# Mutations in a minibinder against a SpoIIAA-like protein

The binder covers a largely hydrophobic helix, its neighboring loops and a nearby strand on a SpoIIAA-like protein from Thalassobaculum. Leucines, alanines and a valine line this surface, with a tryptophan beside them and lysine and arginine side chains around the rim.

Target sequence: MSPEGTAHPASVATGEVPGGRISWEVDYRRLVLIIRLCGGVTDDDLSNGVPEIWHRHPEVLDCATLVDARELTGEGKYGWRGLRDVSSAWKRFAMGRDAGTRVAIVLRDTLLTKLARAVSFDYPGSVFRIFFSVEDAEDWLGMR

Starting binder: FRLMEMVEAYFEEAGSPREEAKEYLREKGFSDREIKILDDILDALEATPDEASDEEYREVVRRVLEAN

Modelled complex:
Amino acid sequence: MSPEGTAHPASVATGEVPGGRISWEVDYRRLVLIIRLCGGVTDDDLSNGVPEIWHRHPEVLDCATLVDARELTGEGKYGWRGLRDVSSAWKRFAMGRDAGTRVAIVLRDTLLTKLARAVSFDYPGSVFRIFFSVEDAEDWLGMR
Amino acid sequence: FRLMEMVEAYFEEAGSPREEAKEYLREKGFSDREIKILDDILDALEATPDEASDEEYREVVRRVLEAN
């Protein structure tokens, strides 16, 4: 008999932040939150949208995070304020329970990536690193 | 020296053409000398291989700063 109504058990949760510029996936088998930034992401998308993922899925405290920003265009004029808001929201959300958790960010813009790596960003409790390729990020996160 | 403040402001305009981002830095009160230092850092990083280590990138920045 057809299992048309058979849903795969929830080994993965997915969704989008309102506006459709940020999508997300929680992979419970690998314990990874994947966030994809596409197109003209704004400061509001970041500061209002990203923390909602954590609040809806608080189990992400046990997860590594992969931020895939390769399709980010800059048209939305996202800026450091949005990134600071996300960082501050994470600190309030995690309250130190994120020790040793890895966050990998993948950028297409190689010059910005080199600058970011040269100045070293640091999150309390989390190990943060920026990559040129998803493959390298996945290796560092232990997803492969 | 305000390098980290300037880098943070530069990232706020990362989607803009480089010259527009530099004008934003002028609006934020960074001097022409400070902006030239960032410009030199960016040029030096662009010339540095993509596969270089973080320490190599840091050394590139350090050398530009010492030259100024």

Every structure and outcome here is computed, with each mutation judged by a prediction of the interface and never by experiment. The binder has 68 residues, and every residue below with a higher number belongs to the target. Each candidate is made from, and compared with, the current lead, which at first is the starting binder.

## D50N

Binder D50, in the loop before helix 4, forms a salt bridge with target K114. Changing it to asparagine gives a better predicted binder, which becomes the current lead. N50 hydrogen-bonds to K114 and also rests against F132. A neutral amide may sit more comfortably than a carboxylate beside that aromatic ring.

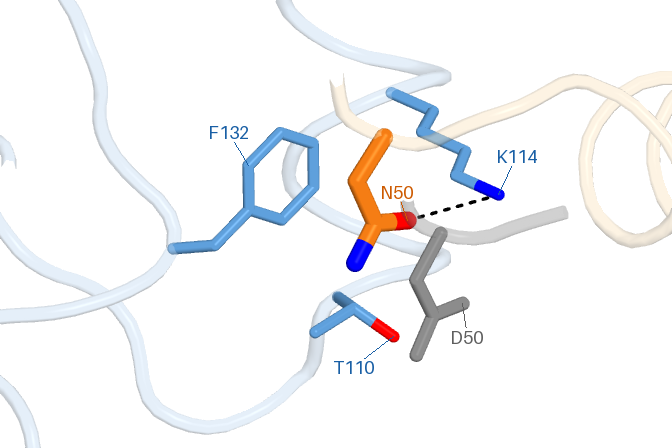
D50N near target T110, K114 and F132, with the old side chain in gray, the new one in orange and target residues in blue. These views use one predicted model apiece and draw its polar contacts as dashes; the text counts only contacts that most of the models share.

## D54Y

On helix 4, binder D54 pairs with the charge of target R117. The tyrosine candidate is a better predicted binder and takes over as the current lead. Y54 lies against R117 and R129 and hydrogen-bonds to the I130 backbone, while binder R58 gains hydrogen bonds to S120. Reaching the target's strand with a polar tip probably outweighs the lost salt bridge.

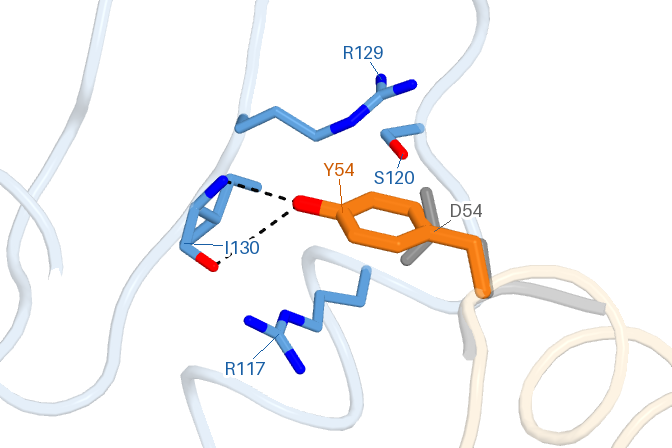
D54Y with target R117, S120, R129 and I130.

## E12S + E13D + A14W + Y57R

At the end of binder helix 1, E12 grazes target G74, K77 and Y78, E13 forms a salt bridge with K77, and A14 brushes Y78 and L112. On helix 4, Y57 lies against K114, R117 and A118. Together the four mutations make a much poorer predicted binder, with no reliable placement on the target. An arginine beside K114 and R117 could be repelled, but this candidate cannot assign blame.

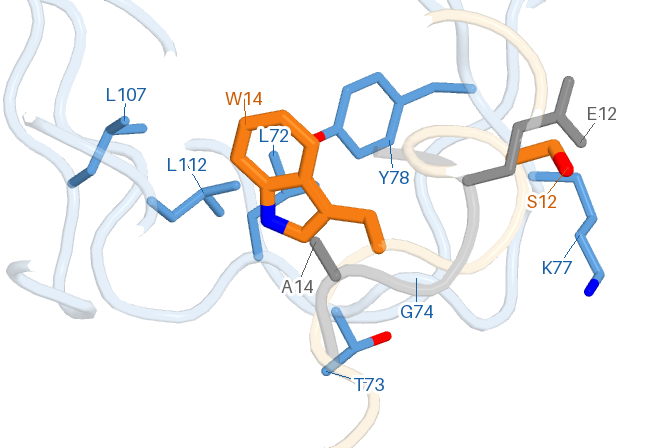
A14W and E12S laid onto the earlier design's pose, near target G74, K77, Y78 and L112.

## N50D

This mutation restores aspartate where binder N50 hydrogen-bonds to target K114 and touches F132. The result is a much poorer predicted binder that finds no settled pose. Negative charge again seems unwelcome here, even with a lysine close by.

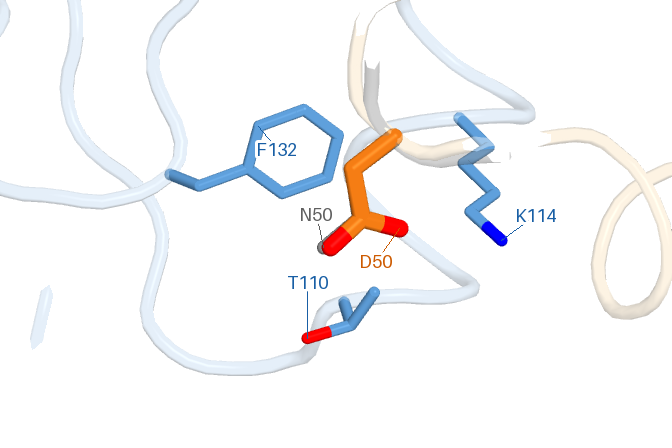
N50D laid onto the earlier design's pose, with target T110, K114 and F132.

## Y54M

Methionine replaces binder Y54, which contacts target R117 and R129 and hydrogen-bonds to the I130 backbone. This candidate is a far poorer predicted binder, and its position on the target is uncertain. Methionine has no good substitute for the hydroxyl, which may matter in such polar surroundings.

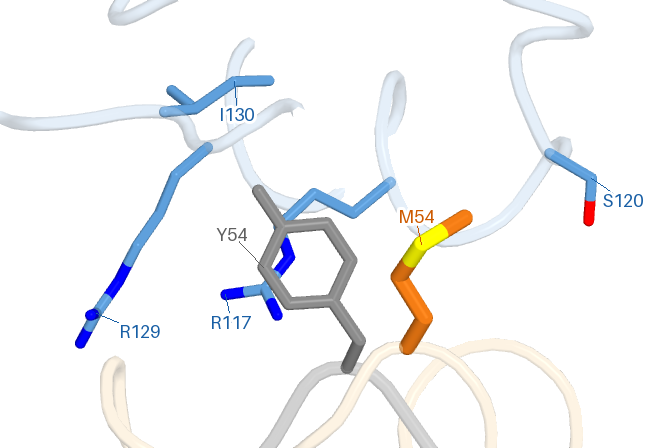
Y54M with target R117, S120, R129 and I130.

## Y54W

The same tyrosine, lying against target R117 and R129, now becomes tryptophan. It too is a much poorer predicted binder. W54 touches R117, R129 and I130 but makes no hydrogen bond to the strand, and binder E8 loses its contact with W80. Aromatic surface alone is apparently not enough.

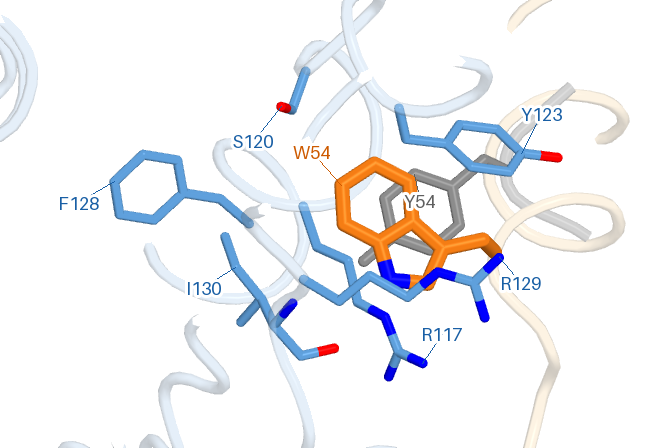
Y54W among target R117, S120, R129 and I130.

## L45E

Binder L45, on helix 3, nestles against target K114, L115 and A118 and makes a backbone hydrogen bond to K114. With glutamate there, the candidate is a far poorer predicted binder and cannot be placed with confidence. Burying a charge against L115 and A118 likely costs more than the lysine could repay.

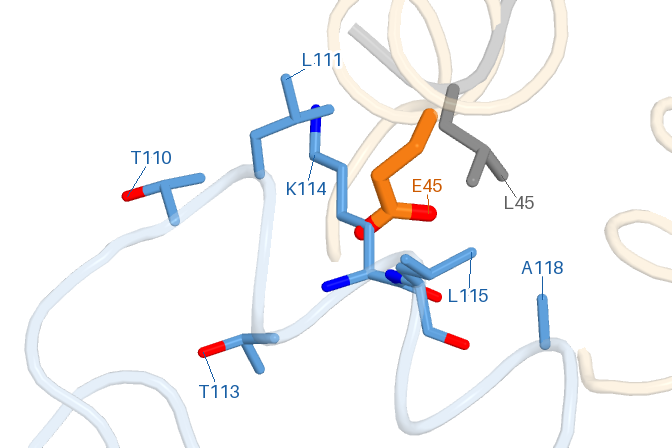
L45E laid onto the earlier design's pose, near target K114, L115 and A118.

## Y57L

Binder Y57 covers target K114, R117 and A118. Leucine in its place yields a poorer predicted binder. L57 reaches the same three residues and binder N50 picks up T110, but binder R58 loses its hydrogen bond to the S120 backbone. A broad ring may cover the long lysine and arginine side chains more fully.

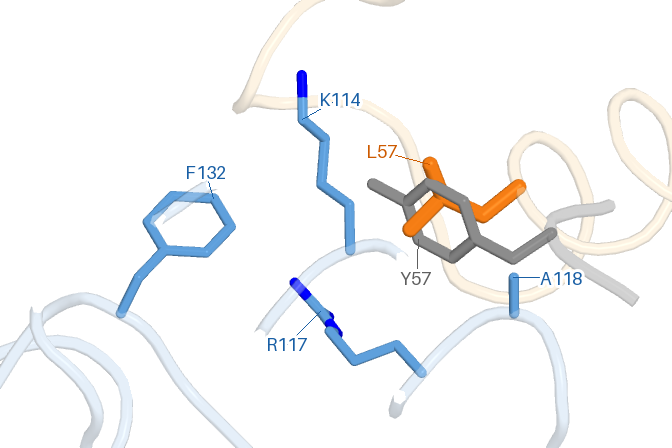
Y57L with target K114, R117, A118 and F132.

## L42Y

In the current lead, L42 on helix 3 touches target L111. The tyrosine version is a much poorer predicted binder. Y42 contacts both L111 and L115, and binder N50 gains a backbone hydrogen bond to R117. However, binder Y10 and F11 both lose L115, and F11 also loses A116, suggesting that the larger ring crowds helix 1 away.

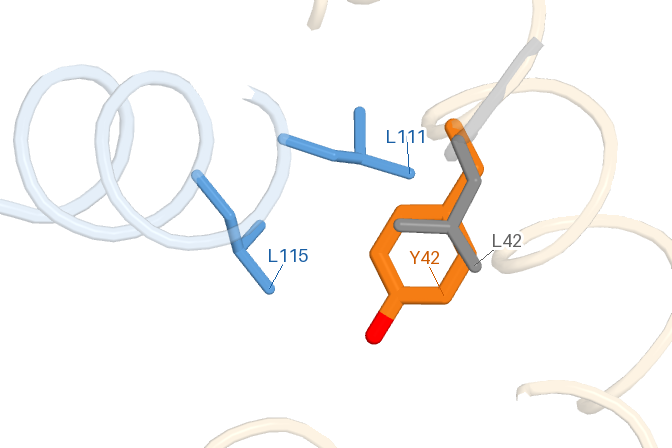
L42Y with target L111 and L115.

## A14W

Binder A14, in the loop after helix 1, only brushes target Y78 and L112. Tryptophan alone makes neither a better nor a poorer predicted binder, so the current lead stays. W14 spreads over L72, T73, G74 and L112, yet these peripheral contacts bring no clear gain. A14W by itself therefore does not account for the earlier four-mutation result.

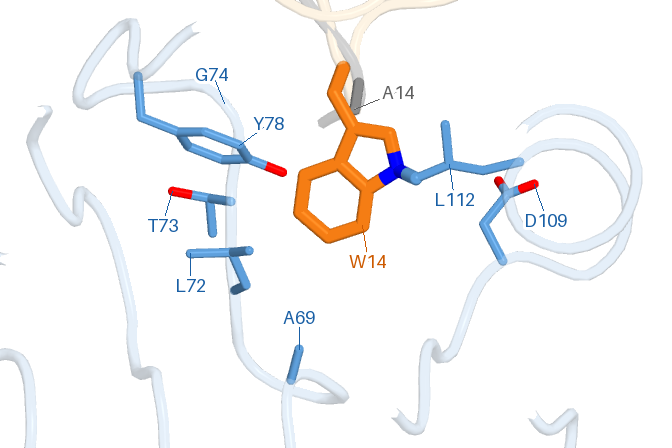
A14W near target L72, T73, G74, Y78 and L112.

## N50S

Serine replaces binder N50, the neighbor of target K114 and F132. This is a better predicted binder and the new current lead. S50 keeps F132 and hydrogen-bonds to D109, an acidic neighbor that might also explain aspartate's poor showing.

Elsewhere, binder L38 meets L115, the A52 backbone bonds to R117 and Y54 bonds to S120, although some contacts go, including the salt bridge from binder E13 to K77. The smaller side chain may let the loop settle closer.

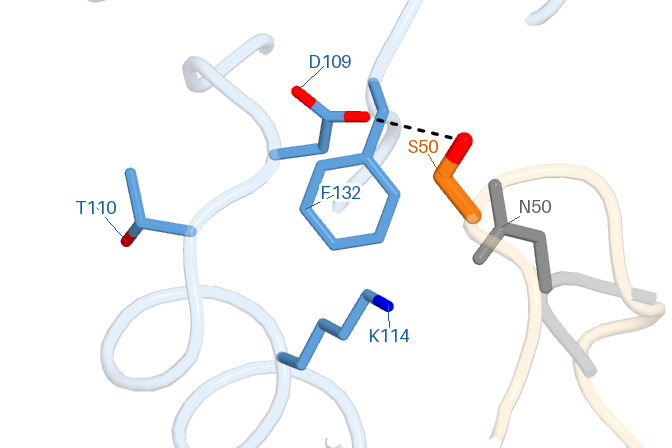
N50S with target D109, T110, K114 and F132.

## M4I + L38Y + L45D + A52Q

Binder M4 on helix 1 touches target V119 and D122, L38 and L45 on helix 3 share L115, and the backbone of loop residue A52 bonds to R117. Mutating all four produces a much poorer predicted binder without a dependable pose. L45D is a plausible cause, given the L45E result, but it is not isolated here.

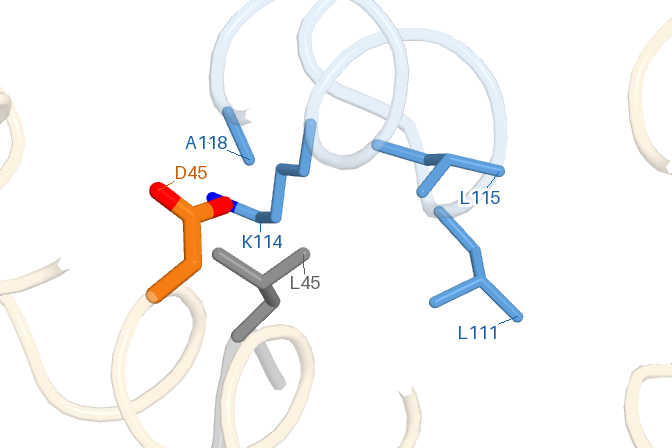
L45D with target L111, K114, L115 and A118.

## V7N

Binder V7, on helix 1, sits against target L115 and V119. Asparagine makes the candidate a poorer predicted binder. N7 retains both contacts and adds W80, but binder F11 loses L115, A14 loses L112, and Y54 loses its bond to S120. An amide probably finds too few polar partners in this greasy patch.

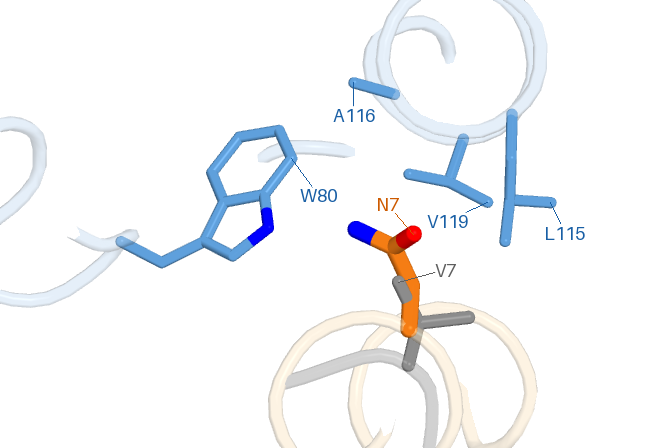
V7N with target W80, L115, A116 and V119.

## F11Y + E13M + Y54T + R58G

On helix 1, binder F11 contacts target W80, L112, L115 and A116, while E13 has no steady partner. On helix 4, Y54 touches R117, F121 and R129 and hydrogen-bonds to S120 and the I130 backbone, and R58 leans on F121. The combination is a better predicted binder, and all four mutations pass into the current lead.

Y11 keeps the contacts with W80, L112 and L115, reaches G76 and adds hydrogen bonds to the backbone of L112 and A116. M13 still has no steady partner. T54 hydrogen-bonds to R117 and touches F121 and R129, while G58 only skims A118 and F121. Binder E55 now meets F121 and forms a salt bridge with R129, and S50 trades its bond to D109 for a backbone bond to R117. Smaller side chains may let helix 4 reseat, but no single mutation can take the credit.

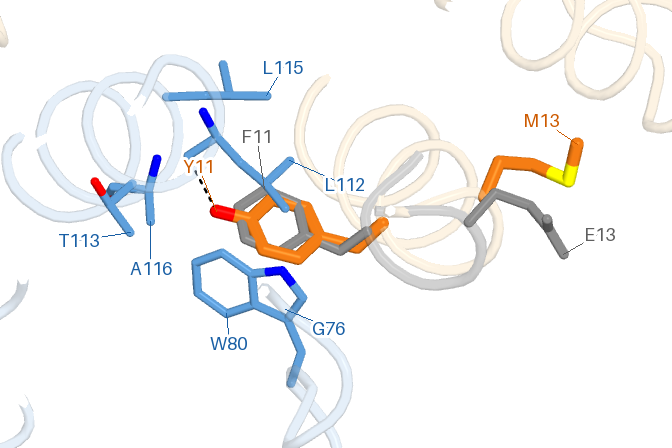
F11Y and E13M with target G76, W80, L112, L115 and A116.

## L42W

Binder L42 now contacts both target L111 and L115. Tryptophan here gives a far poorer predicted binder. W42 keeps only L111, binder Y11 loses L115, and binder L45 loses its backbone bond to K114. As with tyrosine, the extra bulk seems to disturb the surrounding fit.

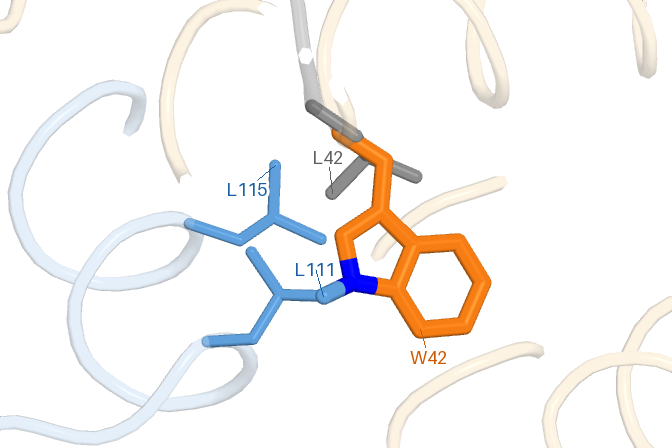
L42W with target L111 and L115.

## V7S + L42V + E46A + E55Y

Binder V7 touches target W80, L115 and V119, and L42 touches L111 and L115. E46 on helix 3 grazes L111 and K114, while E55 lies against F121 and pairs with R129. This candidate is a much poorer predicted binder, with no convincing pose. It trims two hydrophobic contacts and removes a salt bridge, and their separate costs are unknown.

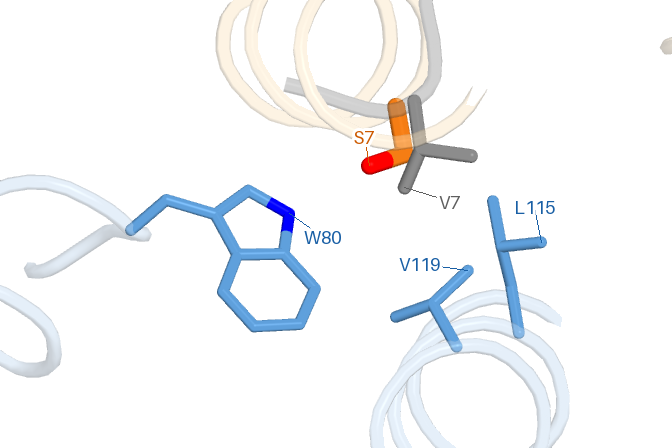
V7S with target W80, L115 and V119.

## S53V

Just before helix 4, binder S53 makes only slight contact with target R117. The valine candidate is a poorer predicted binder. V53 is just as loosely engaged, while binder S50 regains its bond to D109 and binder E55 loses F121. These contacts do not clearly explain the decline.

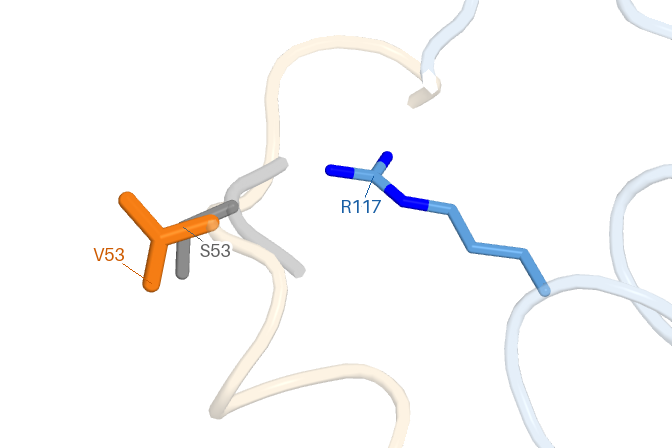
S53V beside target R117.

## The final design

The best design is the one from F11Y + E13M + Y54T + R58G. Relative to the start it carries F11Y, E13M, D50S, D54T and R58G, and it is a far better predicted binder with a confidently modelled interface.

Final binder: FRLMEMVEAYYEMAGSPREEAKEYLREKGFSDREIKILDDILDALEATPSEASTEEYGEVVRRVLEAN

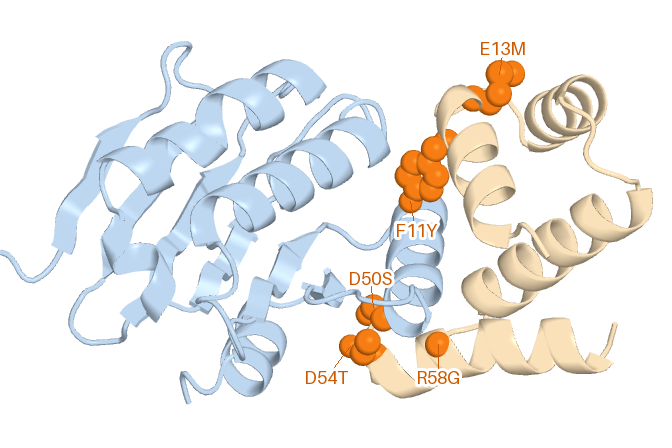
The whole final complex, with the target in pale blue, the binder in pale orange and the side chains that differ from the start as orange spheres.

## What this target wants

The predictions favor a snug hydrophobic cover over target W80, L111, L112, L115, A118 and V119, supplied by binder M4, V7, Y10, Y11, L38, L42, L45 and V61. Position 7 does better with valine than with an amide, and positions 42 and 45 do best with leucine among the residues tried. Position 11 holds an aromatic ring throughout, with the hydroxyl arriving only alongside other mutations.

At the rim, the predictions favor a small, neutral, polar residue at 50, a side chain that makes a hydrogen bond at 54 (tyrosine, or threonine with its accompanying mutations) and tyrosine over leucine at 57. The final model also pairs binder E55 with target R129 and uses backbone hydrogen bonds to hold K114 and R117. The predictions argue against acidic residues at 45 and 50, large rings at 42, methionine or tryptophan at 54 and valine at 53, and they show no gain from extra bulk at 14.